The target is an archaeal protein of the DUF2240 family. Its binding site consists of a loop and the helices around it.

Target sequence: MFHLDQEKRYLVALPFKKRGKSSLKISDFIFALSLDMKWGPPEKVRALLMEAENEGLVRIDGDVVYSNADIEIPVGFKPAPVEGIFERAVRMISSKTGMSRKEIIAMINERQDSLQRLVELDVVALLVARELEIDVSDMAREAYQSLISSASRKAA

The starting design is a helical minibinder of 65 residues: SRERERRERAEREAAKARRRFLREARRARSRREFRRALQEYILRSPMVNGDPALVLDLFREVQGQ

Predicted structure:
Amino acid sequence: MFHLDQEKRYLVALPFKKRGKSSLKISDFIFALSLDMKWGPPEKVRALLMEAENEGLVRIDGDVVYSNADIEIPVGFKPAPVEGIFERAVRMISSKTGMSRKEIIAMINERQDSLQRLVELDVVALLVARELEIDVSDMAREAYQSLISSASRKAA
Amino acid sequence: SRERERRERAEREAAKARRRFLREARRARSRREFRRALQEYILRSPMVNGDPALVLDLFREVQGQ
């Protein structure tokens, strides 16, 4: 059983408040938090939605999410962004090697090309981190769960 | 020794994971299915990070079949 903290409750309410709606397509909800607000990558927004539905803040029916609560958001609320797997891997590589973000991203992109672009960028970043003997066990588990979760929804 | 036993177990698990990948990759009917199998292998097989060229060798092996 997951419990949302107050910041996450505000986060869930924000897309509905900004659009003046009580329901949104899931794609529009993800766009609002991930692209408009740059809170975090789509997989983190999907995880937030699952937590919100589990606690009754929203109801998901098909590709639509319905707000179940009228939450007042404090004036000036600005949520702290969350790191996705790619950004976290880049930060850890930088810490280990001293390379700049730009250099690390270039290296990861070159590796993705050498892998015939068969591997998603997040996973390529984990491969590079593994080569540098960085412990990526938690990130790999998270990426695997995201991969399985995506396949299960399509198969349903 | 204990270290030798750990290494031998890791090698056996890596070989099993590689065989599973090759089986799934050869049966894949789309690029999407192939990529899924490859990424599952990478994410579940910590030994893969010791040889970054291994993934390319696996890809070439599947294509050469």

Below, residues numbered above 100 belong to the target and the rest to the binder. The binder's second helix lies against the target's Gln116 to Glu120 loop and a largely nonpolar helical surface around Val123 and Tyr144, while its third helix meets Leu115. All structures and outcomes here are computed, not measured. Each design is compared with its parent, the best design so far.

## Design 1: R44K

Can lysine stand in for arginine on the second helix?

Prediction: R44K leaves predicted affinity about level, and the parent stays. Lys44 still rests against Tyr144 but loses the hydrogen bond to it, which suggests that this bond adds little.

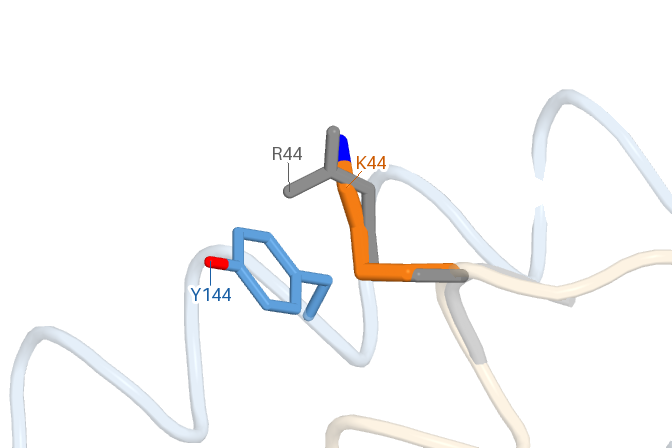
R44K beside Tyr144, with the old side chain gray, the new orange and the target blue. Here and below, any dashes link polar atoms that lie close in one sampled model; the text follows the consensus of the predictions, so the two can differ.

## Design 2: R35W

What happens when tryptophan faces the target loop?

Prediction: R35W is predicted to bind far more weakly. Arg35 lies against Leu118, hydrogen-bonds to its backbone and forms a salt bridge with Glu120. The mutant cannot be placed reliably, plausibly because tryptophan lacks arginine's charge and flexible reach.

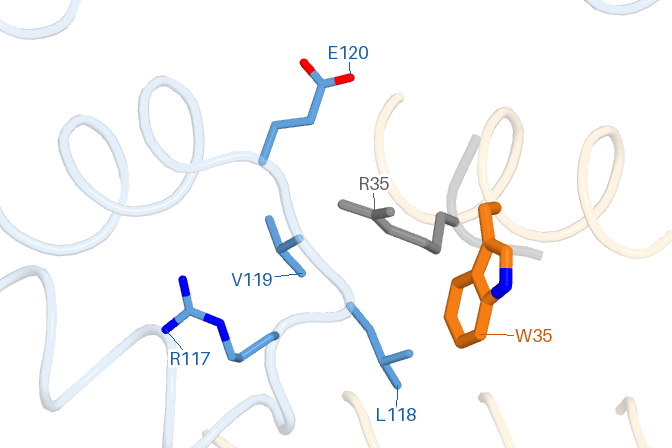
R35W with target Leu118 and Glu120.

## Design 3: F34M+R35L

How do methionine and leucine fare beside that loop?

Prediction: F34M+R35L underperforms in silico. Leu35 touches Leu118 without arginine's polar bonds, and Met34 loses the contact Phe34 made with Leu118. The Arg31 bond to Gln116 and the Leu38 contact with Val119 also disappear. Either mutation could be responsible.

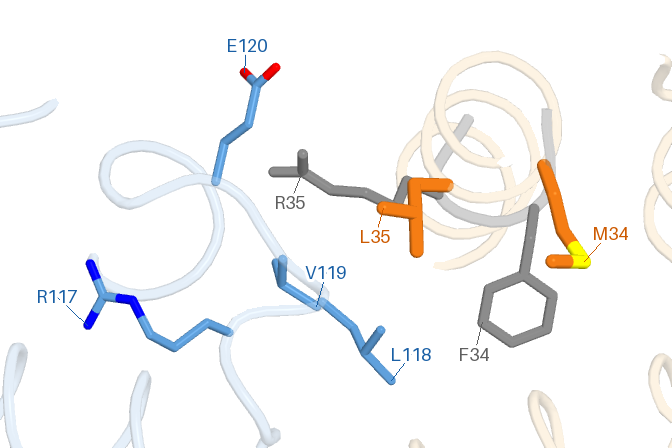
F34M+R35L along target Arg117 to Glu120.

## Design 4: R35H+N49E

What if histidine takes position 35 and glutamate enters the binder's loop?

Prediction: The calculation strongly disfavors R35H+N49E, and no dependable complex emerges. Histidine, short and mostly neutral, probably cannot keep the Glu120 salt bridge. Replacing Asn49, which hydrogen-bonds to the Arg130 backbone, may also matter.

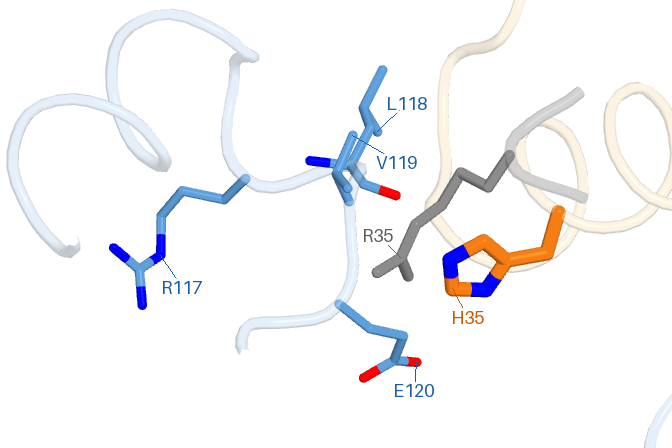
R35H near target Leu118 and Glu120.

## Design 5: E40Q+L43M

What do two conservative mutations on the second helix do?

Prediction: With E40Q+L43M, predicted affinity falls sharply. In the parent, Glu40 lies along Tyr144 and Leu147, while Leu43 nestles among Val123, Ala140, Ala143 and Tyr144. Unbranched methionine may fit this pocket poorly, but the mutant's placement is uncertain and neither mutation is tested alone.

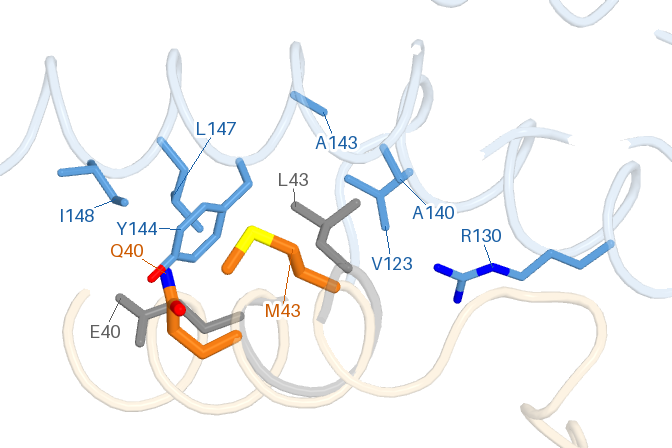
E40Q+L43M laid onto the parent's pose, with target Val123, Tyr144 and Leu147.

## Design 6: R31Y+R35H

Can rings replace two arginines facing the target loop?

Prediction: R31Y+R35H underperforms badly in silico. Arg31 and Arg35 hydrogen-bond to the backbones of Gln116 and Leu118, respectively. Losing these bonds and the Glu120 salt bridge could explain why the mutant finds no convincing position.

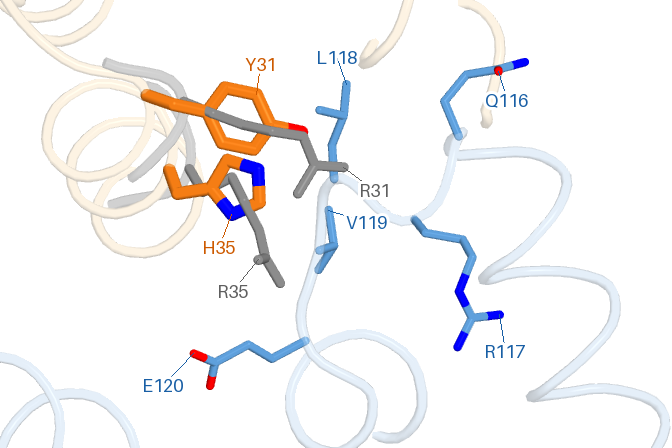
R31Y+R35H along target Gln116 to Glu120.

## Design 7: I42P+F59Y

What follows from proline in the second helix and tyrosine in the third?

Prediction: I42P+F59Y is predicted to bind much more weakly, with no trustworthy arrangement. In the parent, Ile42 contacts Val119, Val123 and Leu127, and its backbone bonds to Arg130, while Phe59 meets Leu118. Proline may distort the helix, though tyrosine could share the blame.

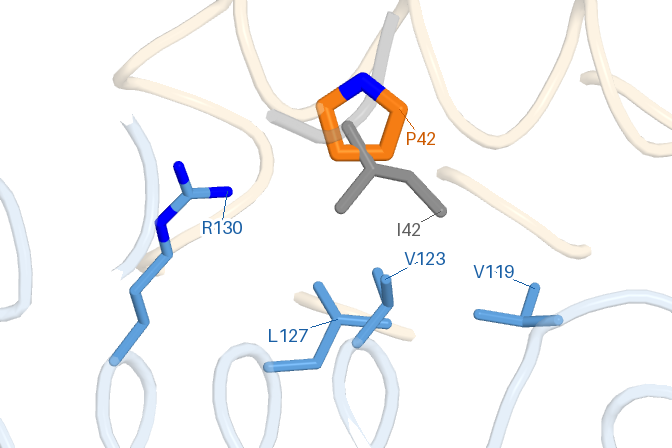
I42P laid onto the parent's pose, with target Val119, Val123, Leu127 and Arg130.

## Design 8: Q39E

Does it matter whether position 39 is an amide or an acid?

Prediction: Q39E is strongly disfavored by the calculation, which leaves the complex unresolved. Gln39 touches Val119 and Glu120 and hydrogen-bonds to the latter's backbone. Glutamate has a similar shape, but its side chain cannot donate a hydrogen bond and may repel Glu120.

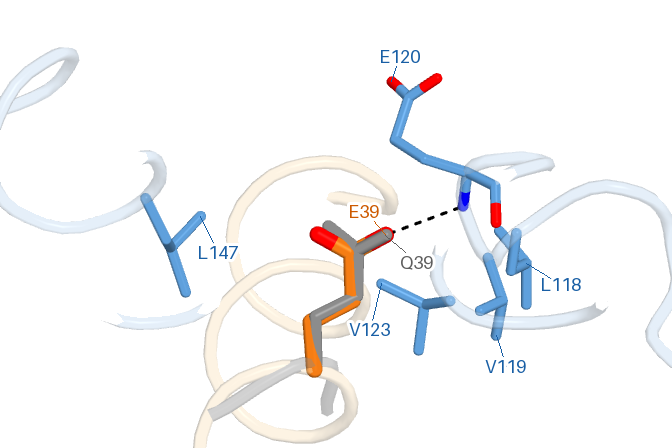
Q39E beside target Val119 and Glu120.

## Design 9: E40A+L54Y

What about a smaller residue at 40 and an aromatic one on the third helix?

Prediction: E40A+L54Y outperforms in silico and becomes the parent. Ala40 keeps the Tyr144 contact but gives up Leu147, and position 54 has no lasting target contact before or after. Alanine favors helices and may suit this nonpolar surface better than a charge, but the credit cannot be assigned to either mutation.

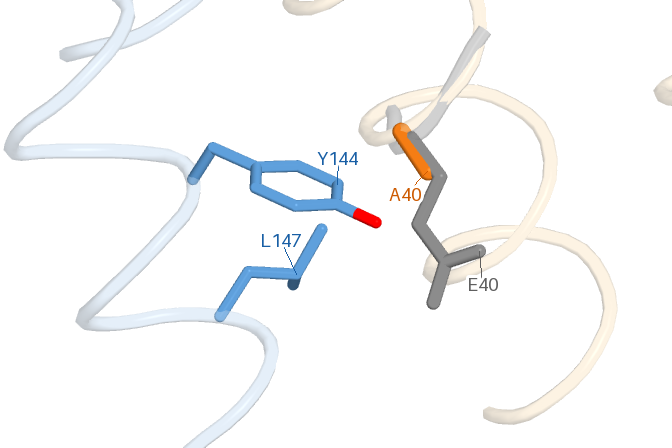
E40A with target Tyr144 and Leu147.

## Design 10: A40D+N49K

How does this parent respond to charges at 40 and 49?

Prediction: Predicted affinity falls with A40D+N49K. Where Ala40 sat against Tyr144, Asp40 only grazes it and Leu147. Lys49 keeps faint contacts with Leu127 and Glu131 but loses the one with Arg130. Aspartate's charge and poor helix propensity may contribute.

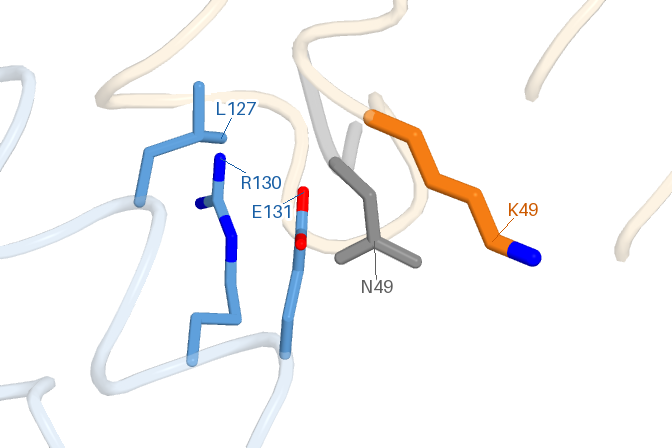
N49K near target Leu127, Arg130 and Glu131.

## Design 11: L43A+N49W

What if position 43 shrinks while 49 grows?

Prediction: L43A+N49W is predicted to bind far more weakly, and its docking is uncertain. Alanine would probably leave the Leu43 pocket underfilled. Asn49 only brushes the target in this parent, and tryptophan's effect there is unknown.

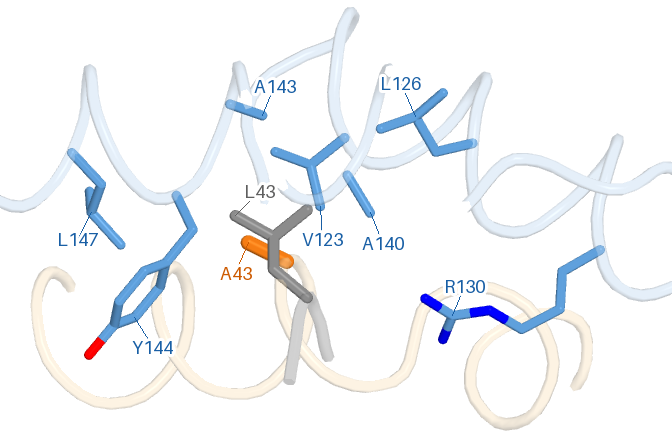
L43A laid onto the parent's pose, with target Val123, Ala140, Ala143 and Tyr144.

## Design 12: A40P+L43E

Can proline and glutamate serve opposite Tyr144?

Prediction: A40P+L43E greatly underperforms in silico, yielding no reliable complex. Both mutations replace nonpolar contacts with Tyr144. Proline may kink the helix, and glutamate would bring charge into a greasy pocket.

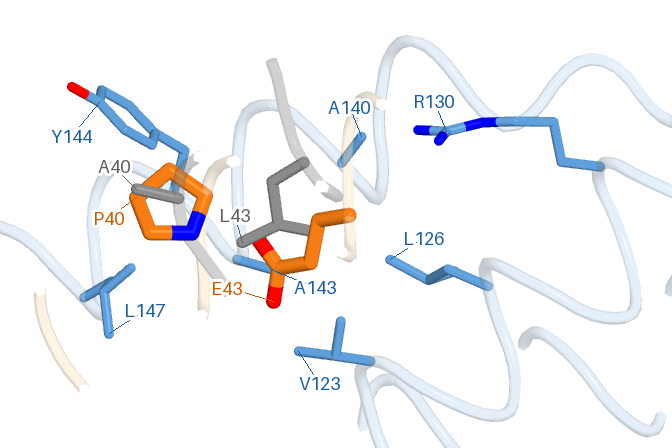
A40P+L43E laid onto the parent's pose, with target Val123, Tyr144 and Leu147.

## Design 13: L56R

What happens when a leucine on the third helix becomes arginine?

Prediction: With L56R, predicted affinity rises sharply, and this design becomes the parent. Leu56 touched Leu115 and Gln116, whereas Arg56 makes no persistent target contact. Phe59 shifts from Leu118 to Leu115 and Gln116, Arg31 gains a bond to the Arg117 backbone, and Gln39 loses its packing with Glu120. The benefit may come from this resettling, since Arg56's own contacts do not explain it.

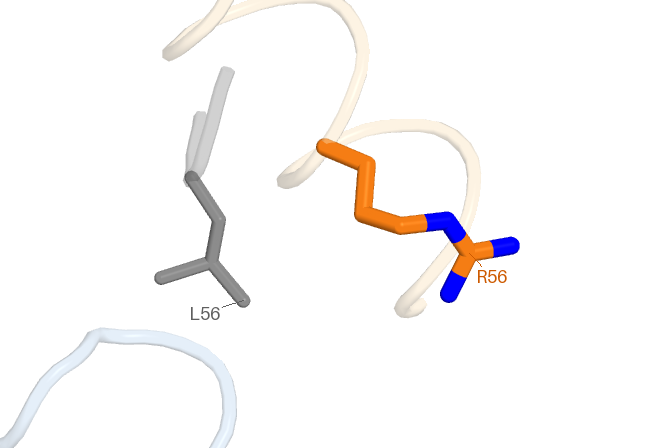
L56R with the old binder laid onto the new pose and no target residue near enough to draw.

## Design 14: L43W

How does a larger side chain do in the pocket?

Prediction: The calculation heavily disfavors L43W. Trp43 keeps leucine's partners and adds Leu126 and Leu147, but Arg44 loses Tyr144. The ring may crowd the pocket, so more contact need not mean a better fit.

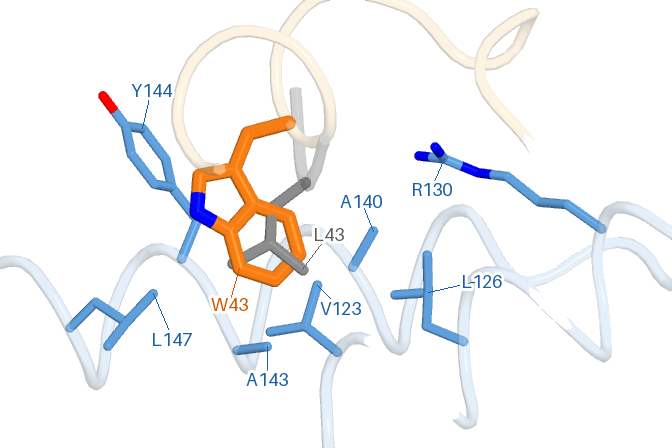
L43W among target Val123, Leu126, Tyr144 and Leu147.

## Design 15: F59W

What does a bigger ring do on the third helix?

Prediction: F59W is predicted to bind much more weakly. Trp59 leaves Leu115 and Gln116 for Leu118, and Asn49 loses Glu131. Arg31 regains its Gln116 bond and Gln39 its packing with Glu120, suggesting a partial reversal of the shift seen with L56R.

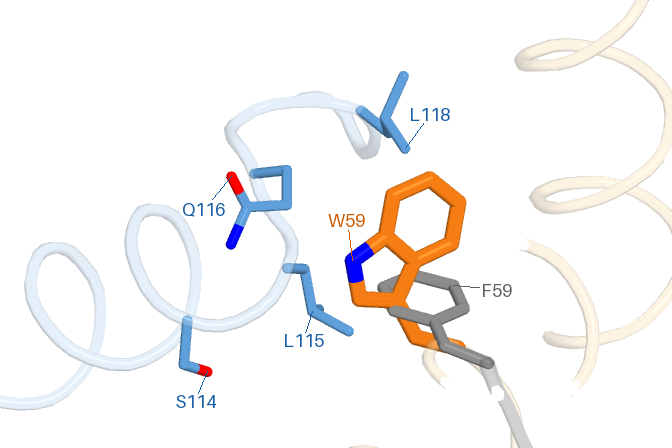
F59W with target Leu115, Gln116 and Leu118.

## Design 16: A10D+V48L

What comes of mutating the first helix and the binder's loop together?

Prediction: A10D+V48L underperforms in silico. Position 10 has no stable target contact either way, and Leu48 keeps the backbone bond to Arg130. Elsewhere, Leu38 gains Leu118 and Arg31 loses its Arg117 bond. Contacts at the mutated positions offer no explanation.

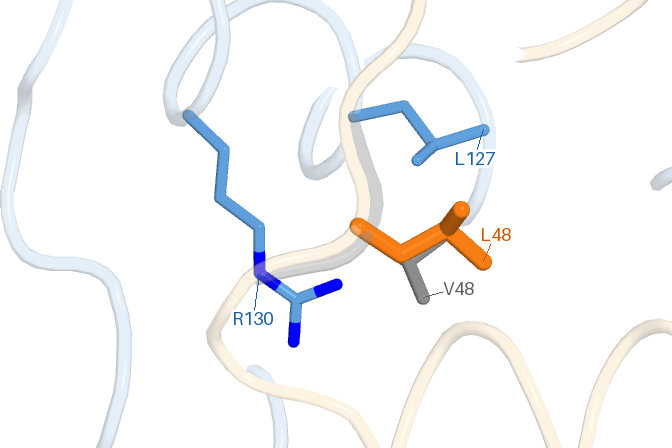
V48L near target Leu127 and Arg130.

## Design 17: Q39N

Does the length of the amide side chain at 39 matter?

Prediction: Predicted affinity falls steeply with Q39N. Asn39 keeps the Val119 contact and the Glu120 backbone bond, and adds a bond to the Leu118 backbone. Leu38 and Phe59 also gain Leu118, but Arg31 loses Arg117, Asn49 loses Glu131 and Pro52 loses Arg111. The shorter side chain may pull the binder out of position.

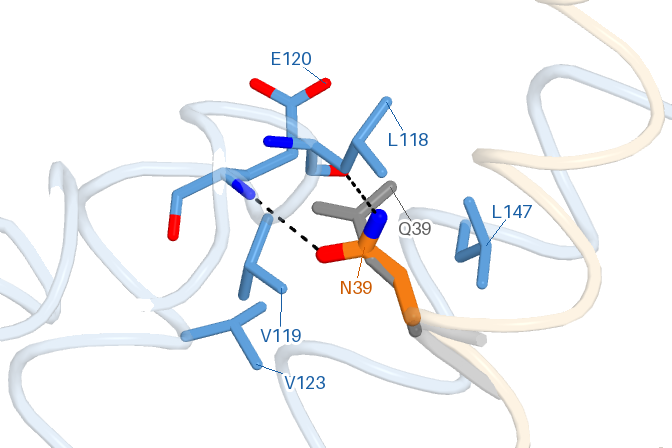
Q39N with target Leu118, Val119 and Glu120.

## What the target wants

The best design, E40A+L54Y+L56R, is predicted to bind far more tightly than the start: SRERERRERAEREAAKARRRFLREARRARSRREFRRALQAYILRSPMVNGDPAYVRDLFREVQGQ

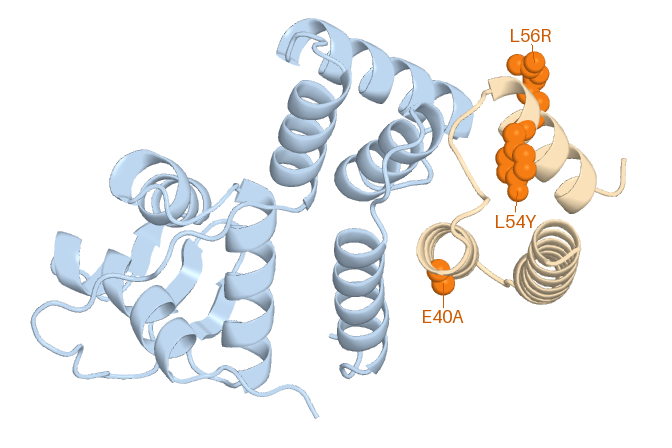
The final complex, with the target pale blue, the binder pale orange and the mutated side chains as orange spheres.

The predictions favor a second helix that offers polar groups to the target loop and nonpolar ones to the neighboring helices. At the loop, they favor Arg35, which reaches both the Leu118 backbone and the Glu120 charge, and Gln39, whose length and neutral amide both appear important. On the helical surface, Ile42 and Leu43 supply the nonpolar contacts, and every design that replaces Leu43 scores far worse.

On the third helix, phenylalanine at 59 is favored over tryptophan, and arginine at 56 over leucine, apparently for indirect reasons. Ala40 and Tyr54 are favored as a pair, and position 44 accepts arginine or lysine. The calculations argue against removing Arg35, placing an acid at 39 or enlarging 43. They also count against prolines in the second helix and acids at 40 or 43, though that evidence comes only from paired mutations.